The target is Septicolysin.

Target sequence: MKLAEALLLRSDQQKKIISLKQRINANVLVQDGDKPSEDPNELLKQVFSLIQEFQKLSYAIHETNALTKLNDGRSLLALLSLRDELVEQHKTLTTAISNTSRESDRYSTREIKWHKVIPVSSLQKQADDISLKLRDLNVLIQSNNWKIDLIGA

Starting minibinder sequence: GDDEELIEFLEEVYDELEEALQKAREKLNKAWDEFWDIEEKLENDGDKLTVDEFDEMEERIKELNEEIDELIDKIKALREEVEILEEALEEF

Predicted structure:
């Protein structure tokens, strides 16, 4: 199967595990004289089997990310690491921009003036450029996820 | 004079474009913040969500991806228009 298909399957498995856990929790305690709507022992067998499948799939995804080399010689893991770097850089820039707009002239009679040390336009241009890089990188990652076969599948 | 009227017109258009650019950047930054918060929640606390909550967050991520793409294109176009006006104003 393709790596992109494996990622979708893992998400579906996670939601099924959540549902099974909720159904178990709803059926382990009943009022005296009542019966549970579902047998929690059968639900436990189902969820443990699905957890095992989820972990096997997760391991194969991690192995594929680490070992698959793209045309430029970088692994998928390297691209994912670069994305995390760009995300942190973008957050740093937007936080800095936000702090330039906290200045308030509510005490104009105090005659306190604030100085912006870095031009906001410079910070904003850098944030714009990183946003474009993030979009381009996400497109590249998604494109390769559809081209790459899951290792061991 | 005629140059003064043209300069005033170009400056008005420039101010409108800068305001649109500022609004688009603010929307983009909020969309990115929400996107990353949801991704972090799904990654770290996904097993603490109901199935409905999980599905709602996945759908919201898709909406945010579309909004982010549109805003990036809009900002790029607005920056190009601003550069054109800046060059025109430099001739005066």
């Amino acid at each position: 199967m393709k790596l992109a298909e494996a990622l979708l399957l893992r998400s579906d498995q996670q939601k099924k595990i959540i549902s099974l856990k909720q159904r178990i929790n709803a059926n382990v305690l009943v009022q005296d004289g009542d019966k549970p709507s579902e047998d929690p022992n059968e639900l436990l067998k189902q969820v443990f089997s699905l957890i095992q499948e989820f972990q096997k799939l997760s391991y194969a995804i991690h192995e594929t990310n680490a070992l698959t080399k793209l045309n430029d010689g970088r692994s998928l893991l390297a691209l994912l690491s670069l994305r995390d770097e760009l995300v942190e850089q973008h957050k740093t820039l937007t936080t800095a921009i936000s702090n330039t707009s906290r200045e308030s002239d509510r005490y104009s009679t105090r005659e306190i003036k604030w100085h912006k040390v870095i031009p906001v336009s410079s910070l904003q241009k850098q944030a714009d450029d990183i946003s474009l890089k993030l979009r381009d990188l996400n497109v590249l990652i998604q494109s390769n996820n559809w081209k790459i076969d899951l290792i061991g599948a | 004079g005629d140059d003064e009227e043209l300069i005033e017109f170009l400056e008005e258009v420039y101010d409108e474009l800068e305001e649109a650019l500022q609004k688009a950047r603010e929307k983009l930054n909020k969309a990115w913040d929400e996107f990353w918060d949801i991704e972090e929640k799904l990654e770290n606390d996904g097993d603490k969500l109901t199935v409905d909550e999980f599905d709602e967050m996945e759908e919201r991520i898709k909406e945010l991806n579309e909004e982010i793409d549109e805003l990036i294109d809009k900002i790029k176009a607005l920056r190009e228009e601003v550069e054109i006006l800046e060059e025109a104003l430099e001739e005066f």

All structures and binding outcomes here are computed predictions, with no experimental affinity data behind them.

The first candidate makes two binder mutations, G46P and D55E. Loop residue Gly46 grazes target Gln14 and Ile18, and Asp55, in helix 2, forms a salt bridge with target Lys15. Predicted binding is better than that of the starting design, and this candidate becomes the template, the base for further mutations. Pro46 rests on Gln14, Glu55 adds packing to the Lys15 bridge, and binder Asp47 pairs with target Lys21. A stiffer loop and a longer acid may both help.

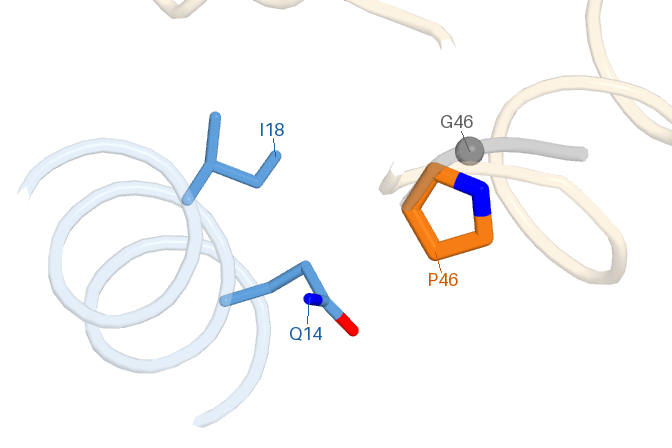
G46P near target Gln14 and Ile18, with the old side chain gray, the new one orange and target residues blue. In every panel, a dashed line is a polar contact in that particular model; the text counts only contacts that most of the models share.

R25L and D69E alter Arg25, which lies against target Gln124 and pairs with Asp128 from helix 1, and Asp69, which brushes target Arg135. The variant is predicted to bind far less avidly than the template. Glu69 gains a salt bridge to Arg135, but Leu25 cannot pair with Asp128, and binder Arg79 loses its bridge to target Asp129. This acidic patch probably needs positive partners.

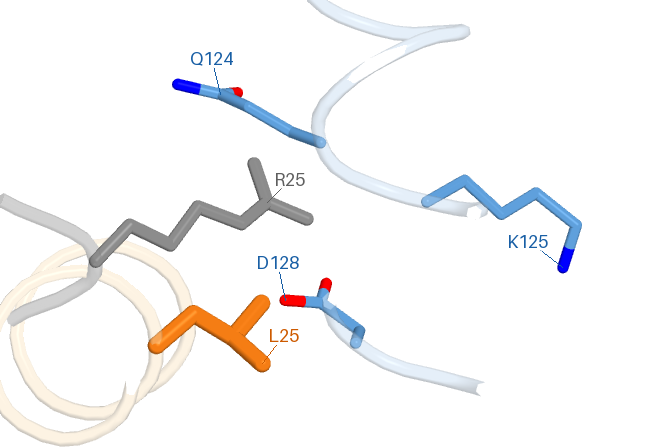
R25L near target Gln124, Lys125 and Asp128.

V51A and F54A shorten two helix 2 residues that together cover target Gln14, Lys15, Ile18 and Ser19. The predicted verdict is a severely impaired binder. Ala51 retains only Ser19 and Ala54 hardly reaches Lys15, suggesting that nonpolar cover over Ile18 and its neighbours matters.

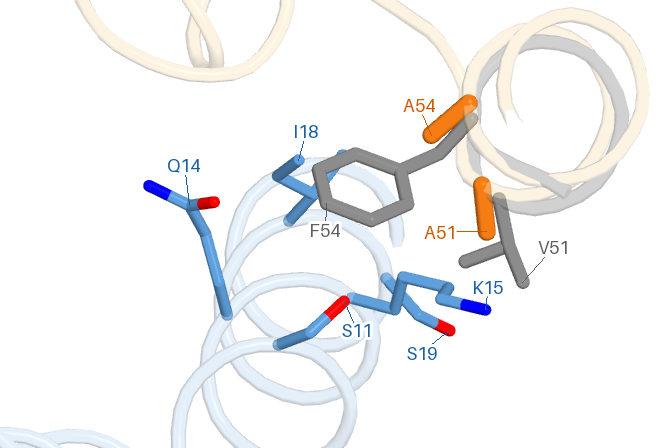
V51A and F54A near target Gln14, Lys15, Ile18 and Ser19.

Next come N29K and I72V. Asn29 rests on target Thr94, and Ile72 on target Ser131, Leu132 and Arg135. Predicted binding is on par with the template, which is retained. Both replacements keep those partners, although binder Trp32 loses its hydrogen bond to Ser131.

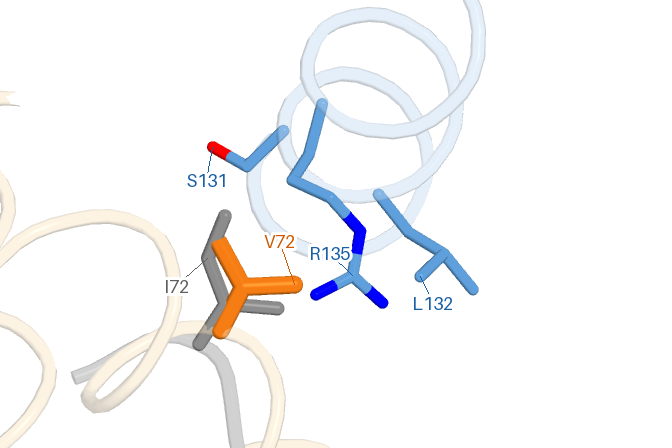
I72V near target Ser131, Leu132 and Arg135.

D2E, N65M and E91Q change residues without stable target contacts. The variant is expected to bind about as well as the template. Only Met65 approaches the target, skimming Gln142, so the interface is little changed.

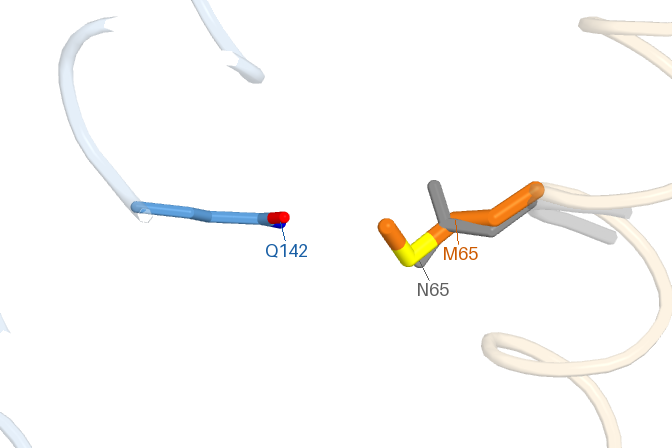
N65M near target Gln142.

N29L, L49I and R79H follow. Asn29 touches target Thr94, loop residue Leu49 grazes target Ile18 and Gln22, and Arg79 lies along target Lys125 while bridging Asp128 and Asp129. The prediction is a severely impaired binder, with no reliable bound arrangement. A short, mostly neutral histidine would struggle to replace those salt bridges, though the other mutations may contribute.

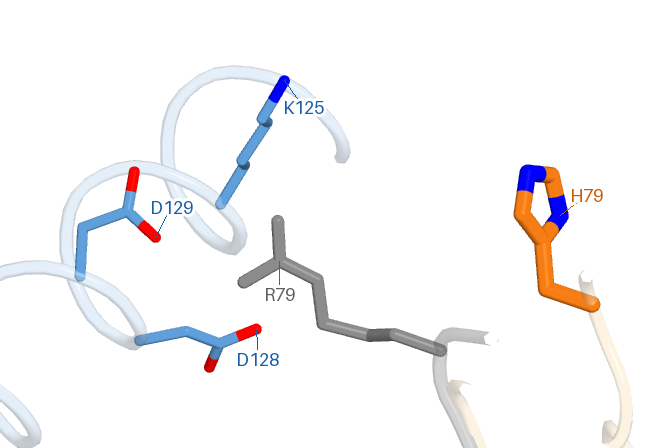
R79H, overlaid on the template's pose, near target Lys125, Asp128 and Asp129.

E55A and I72H replace a salt-bridge partner of target Lys15 and the aliphatic residue on target Ser131, Leu132 and Arg135. Predicted binding is worse than the template's. His72 keeps its neighbours and hydrogen-bonds to Ser131, while Ala55 loses contact. The missing charge pair, a polar ring against Leu132, or both could be responsible.

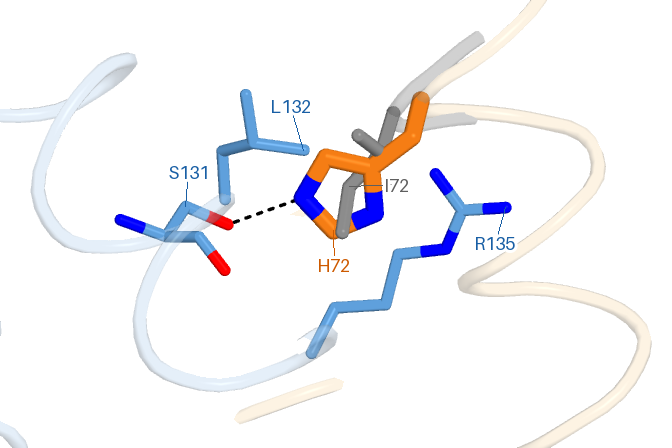
I72H near target Ser131, Leu132 and Arg135.

R25K, N29Q and I72N change the residues facing target Gln124 and Asp128, Thr94, and the Leu132 patch, respectively. The variant is predicted to bind far less avidly than the template, and its placement on the target is uncertain. Lysine keeps the charge but lacks arginine's broad hydrogen-bonding group, and asparagine suits Leu132 poorly; either could contribute.

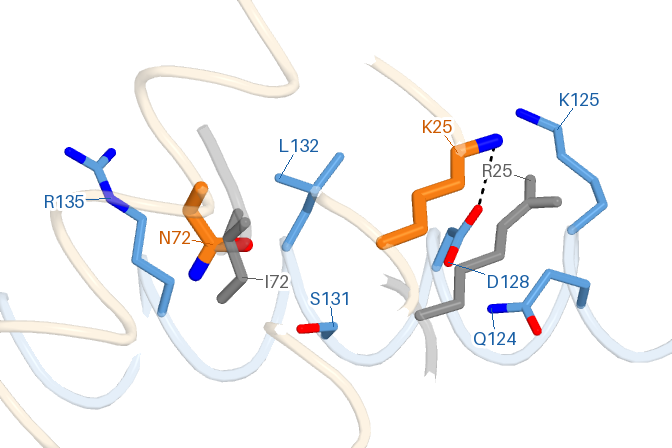
I72N and R25K near target Gln124, Asp128, Leu132 and Arg135.

V51L and E58K alter Val51, on target Lys15, Ile18 and Ser19, and Glu58, which hydrogen-bonds to target Ser11 and pairs with Lys15. The computed verdict is a greatly impaired binder. Leu51 touches only Lys15, and Lys58 keeps the Ser11 bond but loses the salt bridge. Poorer fit and a like charge beside Lys15 are both plausible causes.

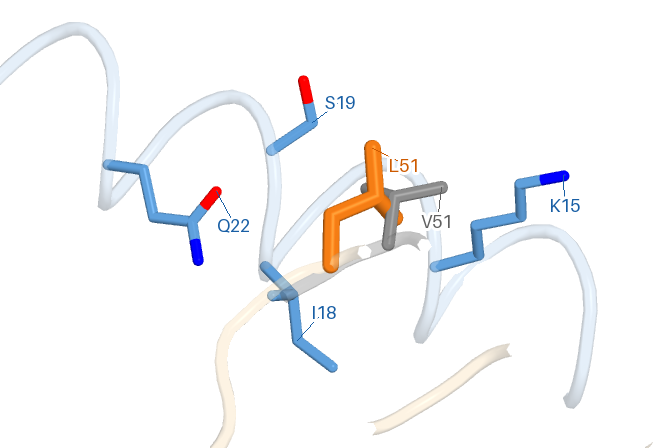
V51L near target Lys15, Ile18 and Ser19.

D52E, at a position without lasting target contact, accompanies I72V on the target's Leu132 patch. Predicted binding matches that of the template, which stays. Glu52 remains uninvolved and Val72 again preserves isoleucine's contacts, while binder Asn29 leaves target Thr94 at no evident cost.

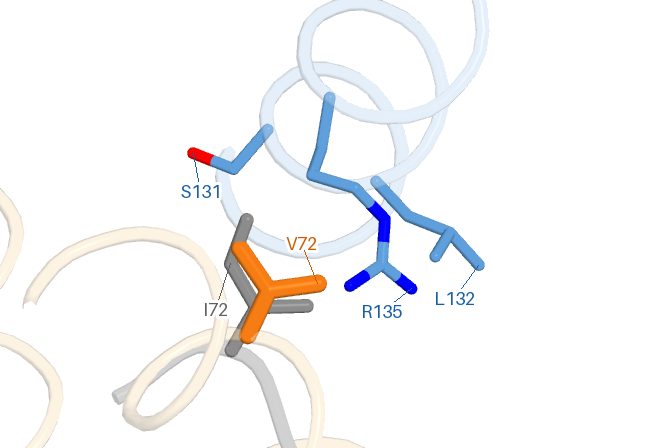
I72V near target Ser131, Leu132 and Arg135.

W32R and E55Q replace Trp32, which lies on target His90 and Leu134 and hydrogen-bonds to Ser131, and Glu55, which pairs with target Lys15. The variant is expected to bind far less avidly than the template, and no dependable complex emerges. Trading a broad ring for a positive charge near target Arg135 is probably unfavorable, but the neutralized Glu55 may share the blame.

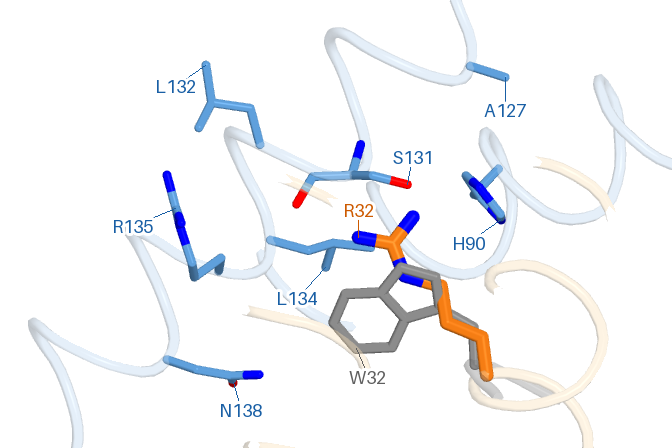
W32R, overlaid on the template's pose, near target His90, Ser131, Leu134 and Arg135.

F54Y alters the ring on target Gln14, Lys15 and Ile18, alongside I72V at target Leu132. The predicted verdict is an equivalent binder, and the template stands. Both residues keep their partners, consistent with their similar shapes, though binder Trp32 loses contact with target His90 and its bond to Ser131.

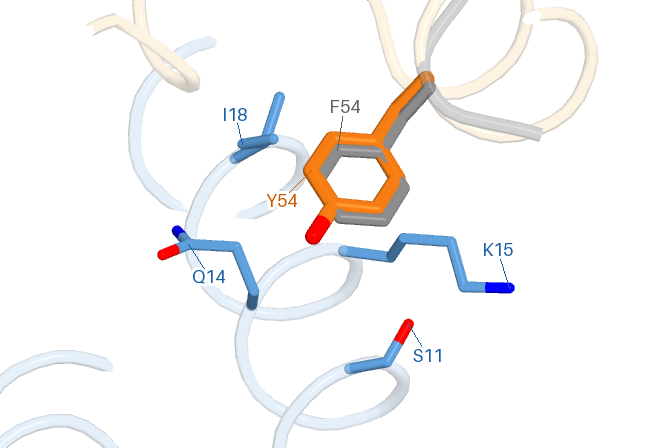
F54Y near target Gln14, Lys15 and Ile18.

E70P changes a helix 2 residue with no stable target contact, and I72V again trims the side chain on target Leu132. Predicted binding is better than the template's, and both mutations are carried forward. Binder Gln22 and Arg25 now hydrogen-bond to target Gln124, and binder Trp36 reaches target Leu134. Since earlier I72V candidates were neutral, Pro70 may be subtly reshaping the helix. It makes no contact itself, however, and proline usually destabilizes helices, so the cause is uncertain.

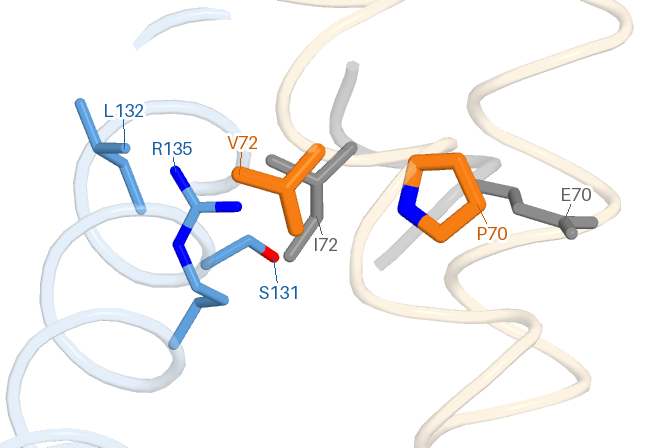
I72V and E70P, with target Ser131, Leu132 and Arg135.

E58Q and K76R alter the acid that engages target Ser11 and Lys15 and a lysine that skims target Leu132. The variant is predicted to bind less avidly than the new template. Gln58 hydrogen-bonds to both partners but forfeits the salt bridge, while Arg76 settles on Leu132 close to positively charged target Arg135. Both electrostatic changes may be costly.

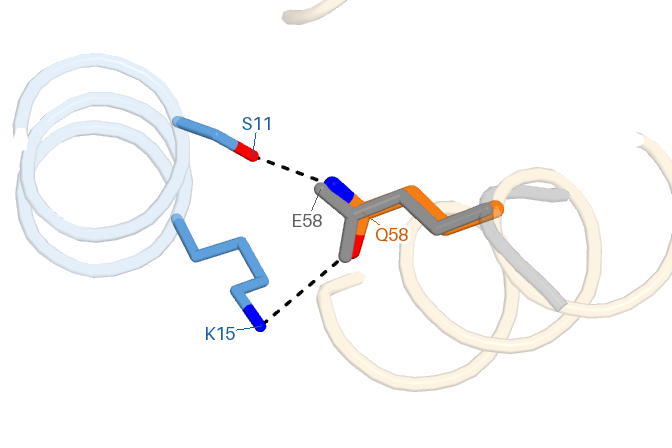
E58Q near target Ser11 and Lys15.

D47E lengthens the loop acid paired with target Lys21, and F54Y revisits the ring on target Gln14, Lys15 and Ile18. The prediction is an equivalent binder, so neither is kept. Tyr54 preserves the packing, while Glu47 scarcely meets Lys21, suggesting that this salt bridge is dispensable.

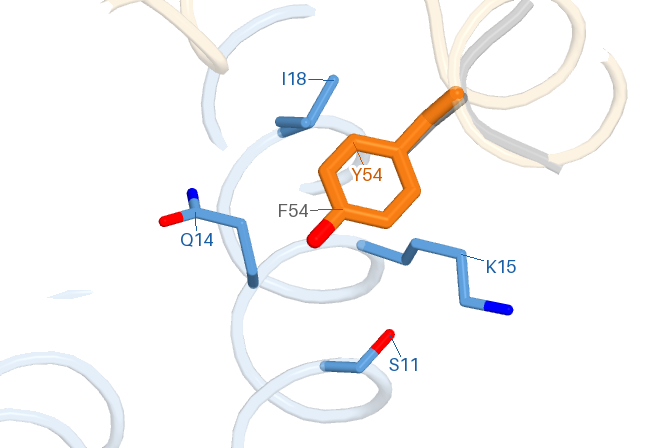
F54Y near target Gln14, Lys15 and Ile18.

L28V, D69S and E91Q come together. Leu28 grazes target Ser131, Asp69 now engages target Arg135 by a salt bridge and a backbone hydrogen bond, and Glu91 has no stable contact. Predicted binding is better than the template's, and all three are adopted. Ser69 keeps the backbone bond and trades the bridge for hydrogen bonding and packing, while Val28 and Gln91 remain peripheral. Binder Trp32 and Arg25 gain packing on target Arg135 and Asp128, respectively. A closer fit may explain the gain, though no single mutation can be credited.

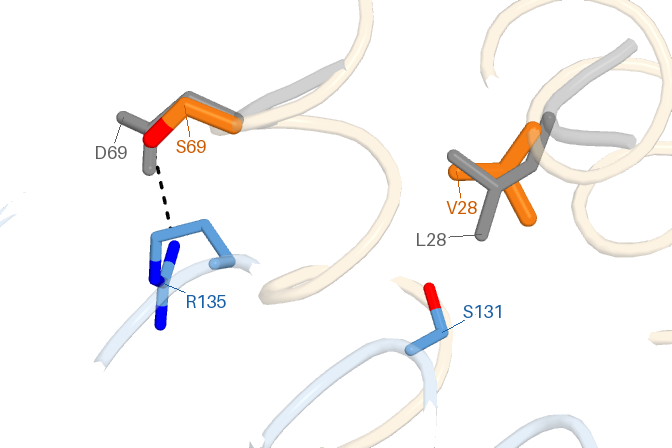
D69S and L28V near target Ser131 and Arg135.

R25Y, I75R and R79Y alter three residues that meet target Asp128, the two arginines through salt bridges. The variant is expected to bind far less avidly than the template. Arg75 forms its own bridge to Asp128, but the tyrosines cannot, the pairing with target Asp129 disappears, and binder Ser69 and Val72 lose contacts with target Arg135. One relocated charge apparently cannot replace the original pair.

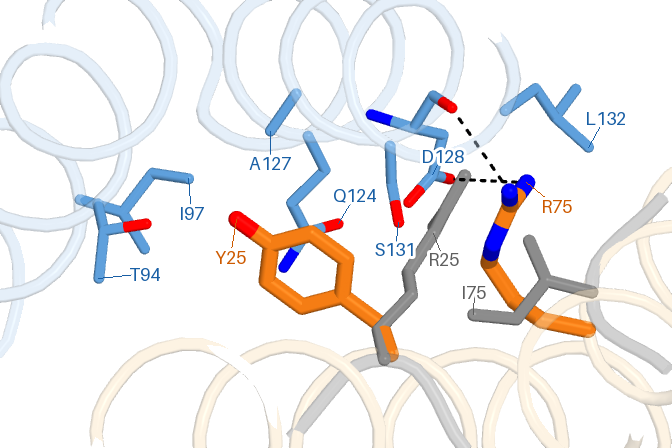
R25Y and I75R near target Gln124, Asp128 and Leu132.

D15E changes a helix 1 residue without lasting target contact, and L49Y a loop residue that brushes target Ile18. The predicted verdict is an equivalent binder, leaving the template unchanged. Both positions stay peripheral, which probably explains their tolerance.

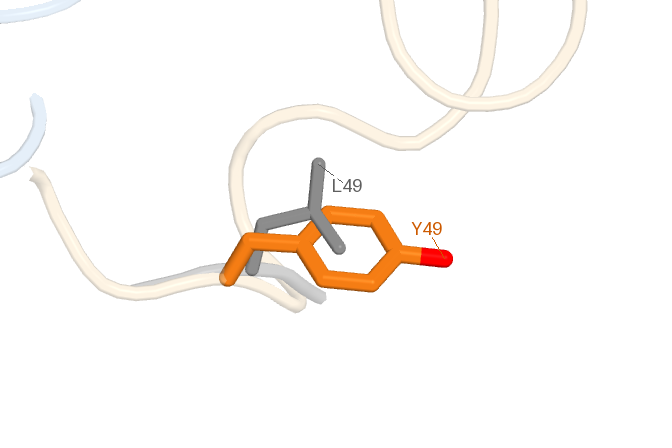
L49Y, with no target residue near enough to draw.

The best design carries L28V, G46P, D55E, D69S, E70P, I72V and E91Q. It is predicted to bind far better than the starting design, through a confidently modelled interface.

Final sequence: GDDEELIEFLEEVYDELEEALQKAREKVNKAWDEFWDIEEKLENDPDKLTVDEFEEMEERIKELNEEISPLVDKIKALREEVEILEEALEQF

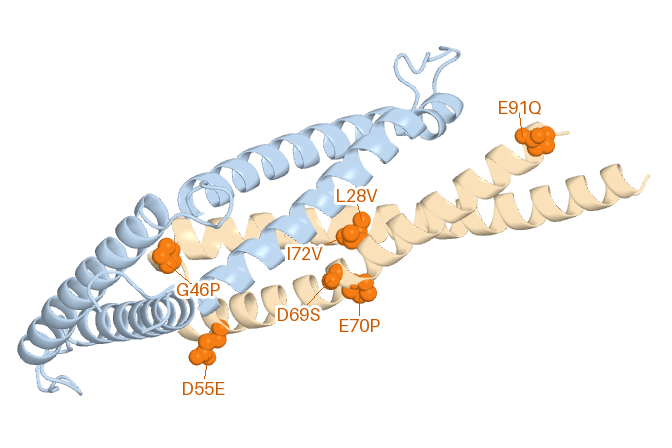
The final complex, with the target pale blue, the binder pale orange and mutated side chains as orange spheres.

The predictions favor a binder that combines matched charges with nonpolar packing across the target's helices, although every candidate changes several residues, so individual roles remain inferences. At target Asp128 and Asp129, they favor arginines at binder positions 25 and 79. Around target Lys15 and Ile18, they favor glutamates at 55 and 58, valine at 51, and phenylalanine or tyrosine at 54. Target His90, Leu134 and Ser131 suit tryptophan at 32, and Leu132 suits valine or isoleucine at 72. The best design also meets target Arg135 with its Ser69 and Asp73, covers target Val87 with its untested Trp36, and has prolines at 46 and 70.

The predictions argue against replacing either arginine, removing the acids facing target Lys15, stripping the cover from target Ile18, making position 72 polar, or adding positive charge near target Lys15 or Arg135.